Student: How does a protein hold a site where greasy helices lie beside polar loops and a charged arginine? Covering hydrocarbon pays, but burying a polar group without a partner costs. The target is an anti-sigma factor antagonist from Bacteroidales, possibly one domain of it, and the binder is a nanobody, with each chain numbered sequentially.

Target: MNVTIKEQDGNMVAFLAGSLDTAAAAETEKAMSPLNDVKGKDIIIDCTDLEYISSAGLRIFLGILQNAQTKGGHVYIKGINDKVRAIFAITGFSNIFQFK

Starting nanobody: QVQLVESGGGVVQPGRSLRLSCAASGSISSIDVMGWYRQAPGKQRELVASIWIAVGFPNYADSVKGRFTISRDNSKNTMYLQMNSLKPEDTAVYYCYALDLSGLANPGGEIKTYWGQGTQVTVSS

Here is the predicted structure of the unmutated complex.
Amino acid sequence: MNVTIKEQDGNMVAFLAGSLDTAAAAETEKAMSPLNDVKGKDIIIDCTDLEYISSAGLRIFLGILQNAQTKGGHVYIKGINDKVRAIFAITGFSNIFQFK
Amino acid sequence: QVQLVESGGGVVQPGRSLRLSCAASGSISSIDVMGWYRQAPGKQRELVASIWIAVGFPNYADSVKGRFTISRDNSKNTMYLQMNSLKPEDTAVYYCYALDLSGLANPGGEIKTYWGQGTQVTVSS
Repeated sequence: MNVTIKEQDGNMVAFLAGSLDTAAAAETEKAMSPLNDVKGKDIIIDCTDLEYISSAGLRIFLGILQNAQTKGGHVYIKGINDKVRAIFAITGFSNIFQFK
Repeated sequence: QVQLVESGGGVVQPGRSLRLSCAASGSISSIDVMGWYRQAPGKQRELVASIWIAVGFPNYADSVKGRFTISRDNSKNTMYLQMNSLKPEDTAVYYCYALDLSGLANPGGEIKTYWGQGTQVTVSS
């Protein structure tokens, strides 16, 4: 599981690659923690190379969204595969997040 | 094992309100998400609203935003759906559901889903 954060076109983009299983959650949360300091910019979580997400991973996404909402920011999800999409549908993430 | 019991359904006129309740019992400490699906005759079951238990984070289908409110009383292990400004298209069997996401830990893991028996809501003049 790998996380890369870049600023692109006025947005903060987090690129996720691999399997965000329970074992990877703590390191992934730490690597994504800079998104909690973002103000006045949109956040994009690029899941193009994300193959799996656990319940611990879903909670990381919720934490990012809650923090961004307190600062008036938007969080977008990009590039989820069919398995991640099915998880998002039943957990309500399809309604919680905006998608690009 | 989790048991879910819905109540509060009925027949009402358009523009009126109903409040559904879902009482949860059993092994409920592992439940991560609770919510409501509905199924109208001849249609597939669709998500209406859900709430992430630990954070109290609700979400709604577009068709009910601004009219329905989901809430939970943690002390009573009961979830509610306040349905205002009801329309004929809201007519359906409403199902409480709960998700145990603990099995969603690694690839190949499964979500455990629990369903109530359903309560009929009919919006008709």

Tutor: Every structure and binding effect here comes from a prediction model, not a laboratory test. The nanobody starts with its three binding loops in contact. CDR1 offers Asp32 to the target's Arg59, CDR2 lays Trp52 and Phe57 against hydrophobic helix residues, and CDR3 hydrogen-bonds through its backbone to the target's Thr22, Tyr52 and Ser55. Each trial swaps nanobody residues in the best design so far.

Student: Is p.Ala105Lys/p.Thr113Met predicted to be a downgrade from the starting design?

Tutor: Yes, a large one. In CDR3, Lys105 keeps alanine's backbone hydrogen bonds to target Thr22 and adds packing there, while Met113 loses threonine's faint touch on target Ile90. The nanobody's Asn59 also slips off target Gly92. These small shifts don't explain so large a drop.

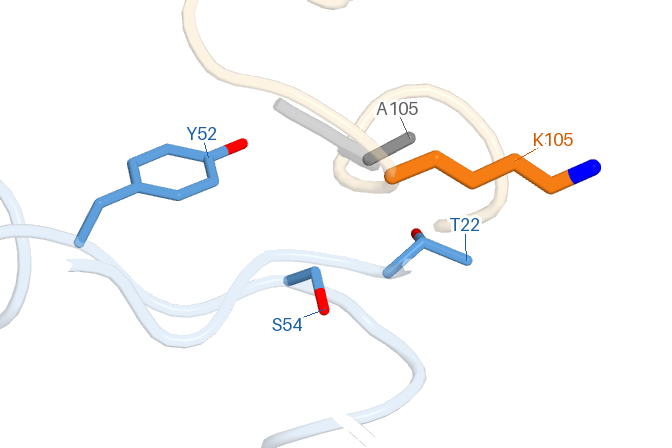
The p.Ala105Lys swap near target Thr22, Tyr52 and Ser54, with the old side chain gray, the new one orange and target residues blue. Throughout, dashed lines are the polar contacts of just the one model drawn; the text counts only contacts that most of the models share.

Student: Is predicted binding better after p.Asp32Thr/p.Pro107Glu, or not?

Tutor: It's worse. Threonine gives up the salt bridge to target Arg59. In CDR3, Glu107 packs on target Tyr52 as proline does and pairs with target Lys83, but it also approaches the target's negative Glu51. Repulsion, the missing bridge or the loss of proline's stiffness could each contribute.

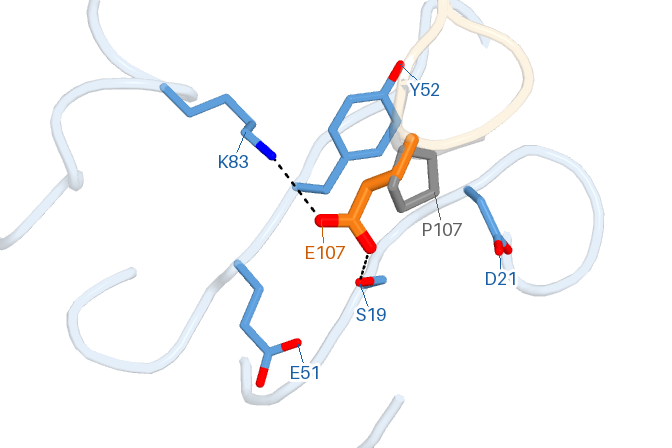
The p.Pro107Glu swap near target Glu51, Tyr52 and Lys83.

Student: Does p.Leu104Lys/p.Gly109Met compromise predicted recognition of the target?

Tutor: Yes, severely, and the model cannot place this variant reliably. Both positions are in CDR3, where Leu104 normally rests against target Tyr52, Ser54 and Ile87, and Gly109 just grazes target Tyr52 and Lys83. Burying a charge in leucine's place is plausibly costly, though methionine could also disturb the loop.

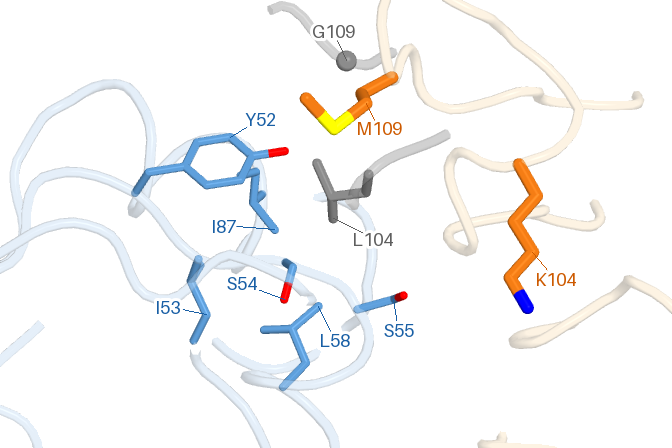
The p.Leu104Lys/p.Gly109Met variant laid onto the earlier design's pose, near target Tyr52, Ser54, Ser55 and Ile87.

Student: Describe how p.Leu101Asp is expected to bind compared with the best design so far.

Tutor: Far more weakly, with no dependable binding geometry. Leu101 in CDR3 packs against target Ser55 and Thr91, and its backbone hydrogen-bonds to that serine. Aspartate probably pays heavily to shed water in a spot suited to hydrocarbon.

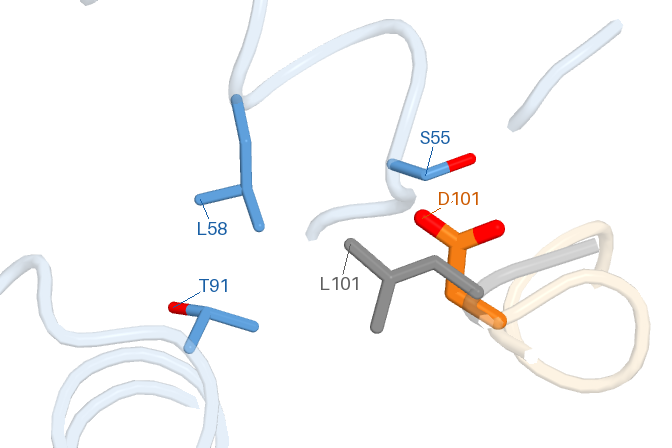
The p.Leu101Asp swap near target Ser55, Leu58 and Thr91.

Student: Would p.Asp32Asn/p.Phe57Tyr/p.Asn106Asp lose grip in the model?

Tutor: No, its predicted grip stays about the same, so we keep the starting design. Asn32 drops the salt bridge. Tyr57 keeps packing on target Gln66 and Ile96, but trades target Leu62 and Leu65 for a hydrogen bond to target Gln69. In CDR3, Asp106 retains the backbone bond to target Tyr52. Either the bridge is dispensable or the other swaps compensate.

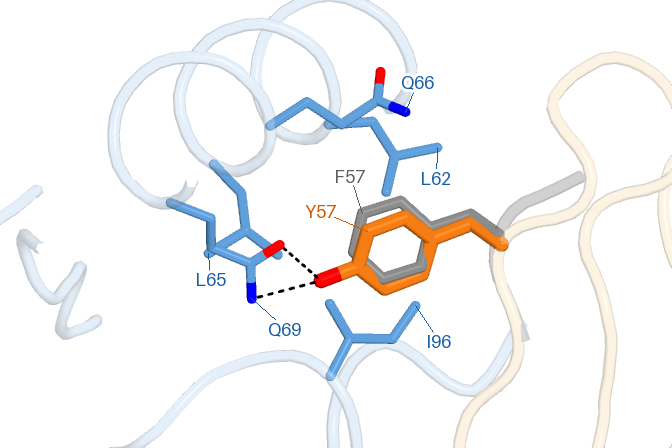
The p.Phe57Tyr swap near target Leu62, Leu65, Gln66, Gln69 and Ile96.

Student: Should p.Asn106Gly count as a predicted downgrade?

Tutor: No, an upgrade, and it becomes the best design so far. The bond to target Tyr52 uses the backbone, so it survives without a side chain, and the nanobody's Leu104 now packs on target Ser55. Glycine's freedom to bend may let CDR3 settle closer.

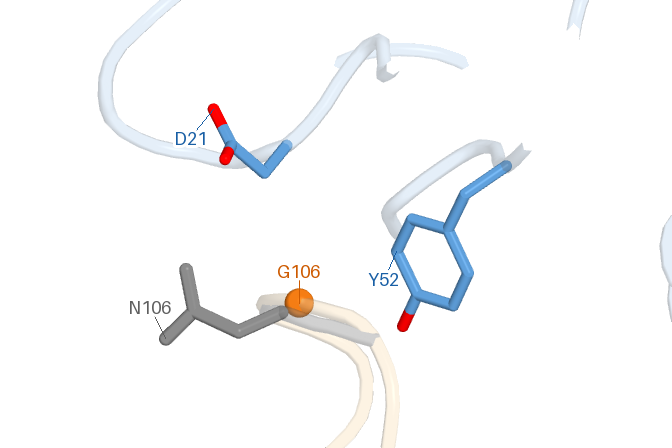
The p.Asn106Gly swap near target Asp21 and Tyr52.

Student: Does computed binding improve with p.Asn59Gly/p.Leu99Ser/p.Leu101Trp?

Tutor: No, it's much worse. In CDR2, Gly59 forfeits asparagine's hydrogen bond to target Asn95 and nearly all its packing. In CDR3, Ser99 abandons target Ile90 and Thr91. Trp101 reaches further, to target Leu58 and Phe93, but the nanobody's Trp52 shifts off that leucine. Stripped packing and crowding are both plausible causes.

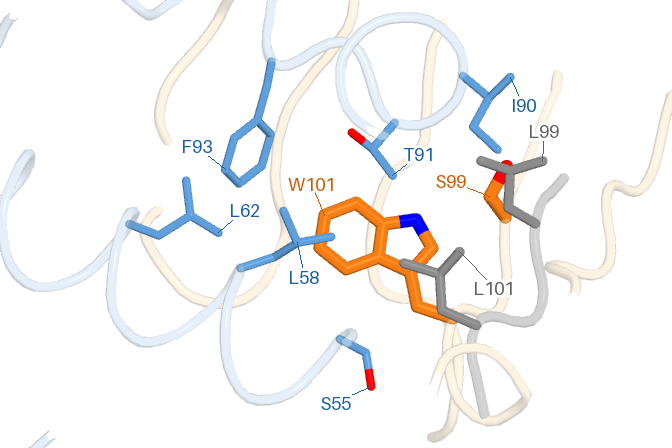
The p.Leu101Trp and p.Leu99Ser swaps near target Leu58, Ile90, Thr91 and Phe93.

Student: Does the model show p.Leu99Met compromising recognition?

Tutor: Yes, predicted recognition suffers. Methionine still meets target Ile90 but loses target Thr91, and the nanobody's Asn59 leaves target Ile96. New packing elsewhere doesn't make up for it. Branched leucine may fill this spot better than a flexible, unbranched chain.

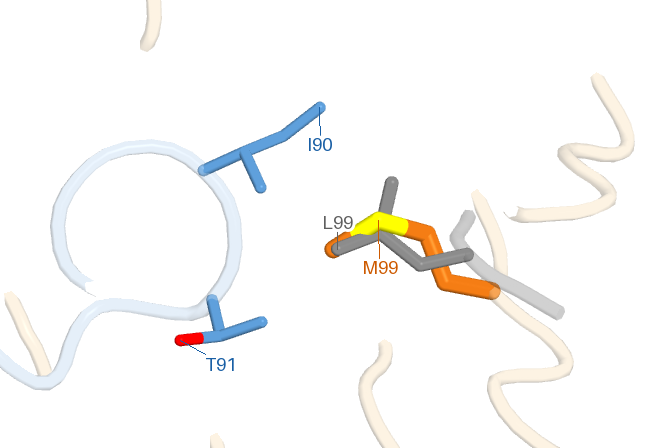
The p.Leu99Met swap near target Ile90 and Thr91.

Student: How does the predicted binding of p.Asp32Tyr/p.Ala105Ser/p.Gly106Ile compare?

Tutor: It is far weaker, and no trustworthy complex emerges. Tyrosine cannot form the salt bridge to target Arg59, and bulky isoleucine may strain the stretch whose backbone bonds to target Thr22 and Tyr52. Serine changes that stretch too, so no single swap can be blamed.

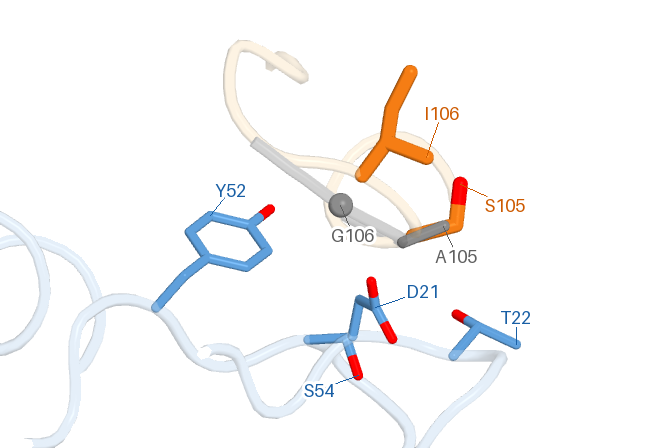
The p.Ala105Ser and p.Gly106Ile swaps near target Asp21, Thr22, Tyr52 and Ser54.

Student: Would p.Ile111Lys be expected to lose grip?

Tutor: Yes, its predicted grip loosens. This CDR3 isoleucine only brushes target Ile90, whereas lysine packs against it, as the nanobody's Tyr97 now does too. Added contacts don't explain a loss, but a charge beside that greasy residue may be unwelcome.

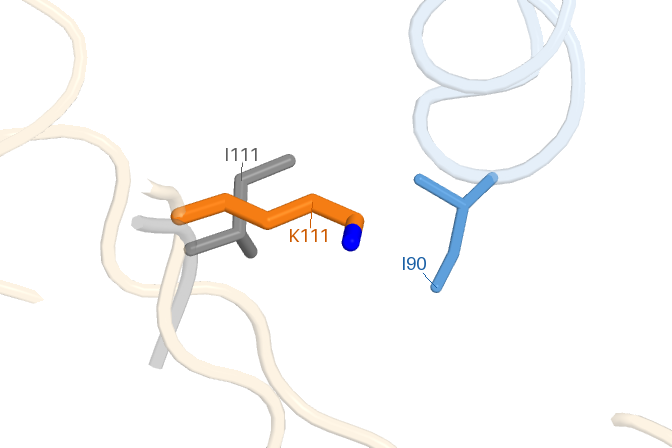
The p.Ile111Lys swap near target Ile90.

Student: Is p.Phe57Ile/p.Ala105Thr a downgrade in the predictions?

Tutor: No, an upgrade, and both swaps carry forward. Ile57 keeps target Gln66 and Ile96 while releasing target Leu65, and the nanobody's Val55 in CDR2 gains packing on that glutamine. Thr105 preserves the backbone bonds to target Thr22 and adds packing. Lysine adds that packing too, in a much poorer variant, so the contact alone guarantees nothing.

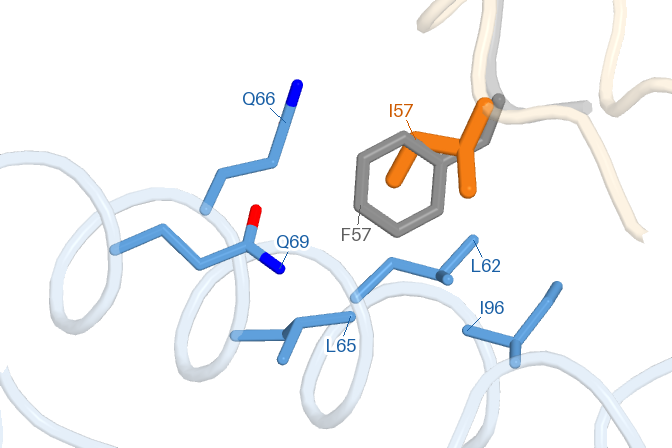
The p.Phe57Ile swap near target Leu65, Gln66 and Ile96.

Student: Is modelled binding better after p.Ser50Phe/p.Asn59Ser/p.Leu101Phe, or not?

Tutor: It's far worse. In CDR2, Phe50 packs on target Gly92, Asn95 and Ile96, which Ser59 largely vacates, losing asparagine's hydrogen bond. Phe101 adds target Leu58, but the nanobody's Ile57, Leu99 and Leu104 lose their packing on target Gln66, Ile90 and Ile87, respectively. The new rings may push neighbouring residues out of place.

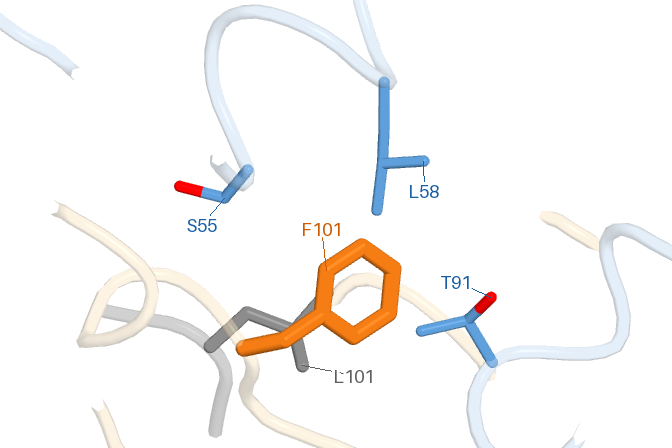
The p.Leu101Phe swap near target Ser55, Leu58 and Thr91.

Student: Is p.Asp32Glu predicted to compromise recognition?

Tutor: No, it is essentially unaffected, and aspartate stays in the best design so far. The longer glutamate makes the same salt bridge to target Arg59, whose flexible side chain can presumably accommodate either length.

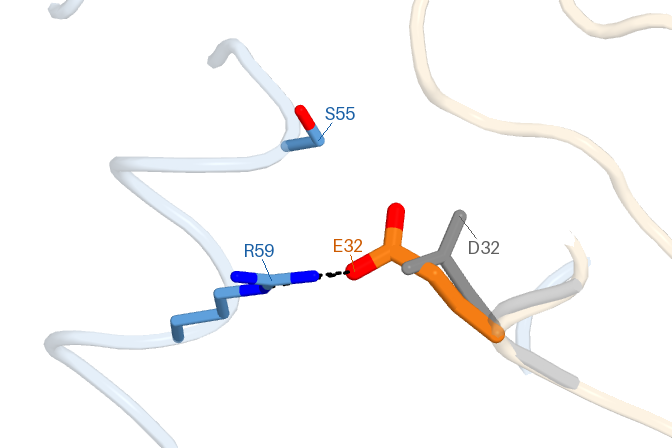
The p.Asp32Glu swap near target Ser55 and Arg59.

Student: Describe the expected binding of p.Asp32Glu/p.Val55Phe/p.Asn59Phe.

Tutor: It is predicted to bind more tightly, and all three swaps carry forward. Glu32 keeps the bridge. Where valine packs on target Gln66, Phe55 bonds to it through the backbone and lies against target Arg59 and Leu62. Phe59 gives up the hydrogen bond to target Asn95 but covers target Thr91 along with Gly92, Asn95 and Ile96. Since glutamate alone changes little, the gain probably comes from one or both rings covering more helix surface.

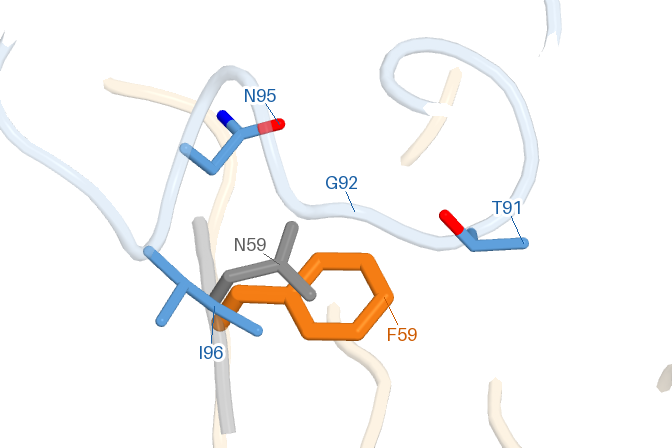
The p.Asn59Phe swap near target Thr91, Gly92, Asn95 and Ile96.

Student: Would the modelled grip slip with p.Phe55Pro/p.Leu104Ile/p.Pro107Val?

Tutor: Yes, it loosens greatly. Pro55 loses the packing on target Arg59 and the backbone bond to target Gln66, as fits a residue with no amide hydrogen. Ile104 loses target Ile87 and a hydrogen bond to target Ser55, while Val107 still meets target Tyr52. Both loops give up contacts, and their shares of the damage can't be separated.

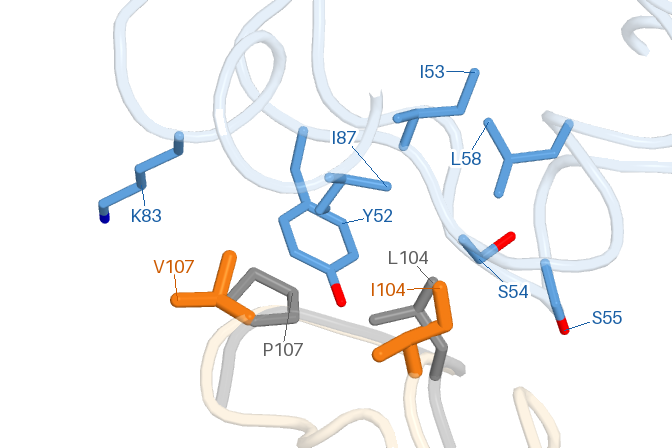
The p.Leu104Ile and p.Pro107Val swaps near target Tyr52, Ser54, Ser55 and Ile87.

Student: Should p.Ile57Phe be considered a computed downgrade?

Tutor: Yes, a downgrade. Isoleucine now sits against target Leu62 and Ile96. Phenylalanine keeps that leucine and reaches target Leu65, Gln66 and Gln69, but leaves Ile96. A compact side chain seems to fit better here, which agrees with the earlier gain when isoleucine arrives alongside Thr105.

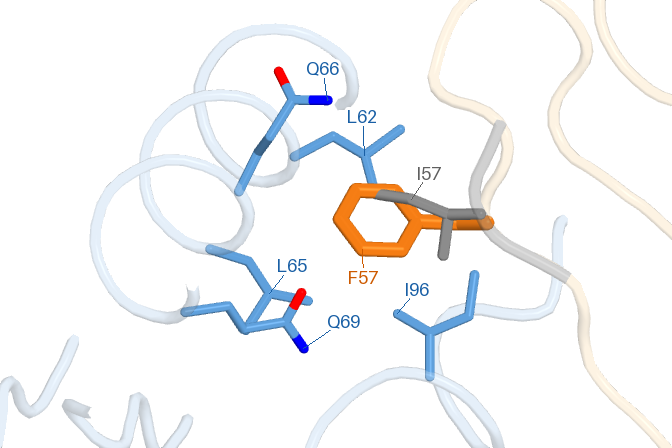
The p.Ile57Phe swap near target Leu62, Leu65, Gln66, Gln69 and Ile96.

Student: Is binding predicted to be better after p.Phe59Met/p.Pro107Leu?

Tutor: No, far worse. Met59 holds target Asn95 and Ile96 but uncovers target Thr91 and Gly92, and Leu107 scarcely reaches target Tyr52. Both swaps replace a ring with a flexible chain, which may lie less snugly on these surfaces.

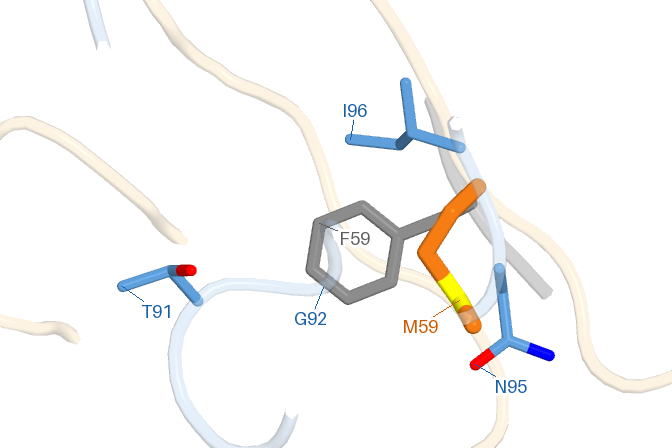
The p.Phe59Met swap near target Thr91, Gly92, Asn95 and Ile96.

Student: Does p.Leu104Phe compromise recognition in the model?

Tutor: Yes, predicted recognition declines. Phenylalanine keeps leucine's contacts with target Ser54, Ser55 and Ile87 and adds target Tyr52, but the nanobody's Leu101 loses target Thr91. The larger ring may displace its neighbour.

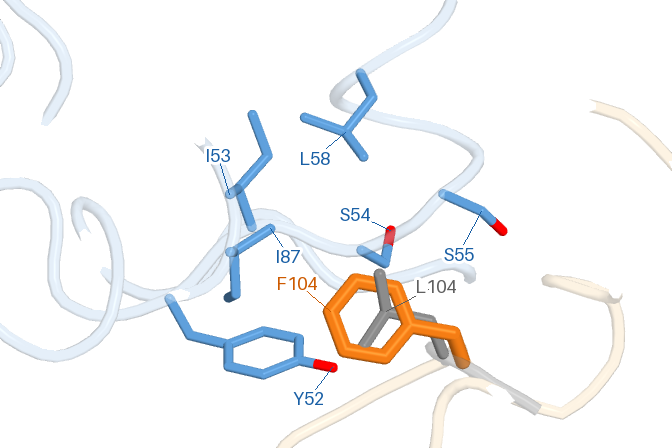
The p.Leu104Phe swap near target Tyr52, Ser54, Ser55 and Ile87.

Student: Which design comes out best overall?

Tutor: The one carrying p.Asp32Glu/p.Val55Phe/p.Phe57Ile/p.Asn59Phe/p.Ala105Thr/p.Asn106Gly. It is predicted to bind far better than the start, and its modelled interface is confident.

Final nanobody: QVQLVESGGGVVQPGRSLRLSCAASGSISSIEVMGWYRQAPGKQRELVASIWIAFGIPFYADSVKGRFTISRDNSKNTMYLQMNSLKPEDTAVYYCYALDLSGLTGPGGEIKTYWGQGTQVTVSS

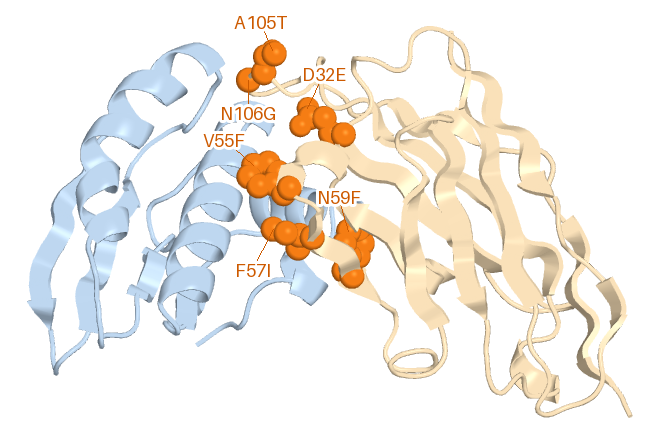
The whole final complex, with the target pale blue, the nanobody pale orange and side chains that differ from the start as orange spheres.

Student: What does this target want from a binder?

Tutor: The predictions favor well-fitted hydrophobic cover on the helices. In CDR2, that means Trp52, never swapped, against target Leu58, Leu62, Thr91 and Phe93, with compact isoleucine at 57 and phenylalanines at 55 and 59, though those rings are only tested arriving together. Either acid at 32 pairs with target Arg59, but that bridge may not be essential.

In CDR3, they favor leucines at 99, 101 and 104, and a backbone free to hydrogen-bond with target Thr22, Tyr52 and Ser55. Glycine at 106 helps on its own, while support for threonine at 105 and proline at 107 comes only from combined swaps.

They disfavor charge at 101 and 111, and probably at 104. Rings at 101 or 104, phenylalanine at 57 and very small residues at 59 also look best avoided, although the evidence at 101 and 59 comes from combinations. An extra contact seems worth little here if it pushes another side chain off the target.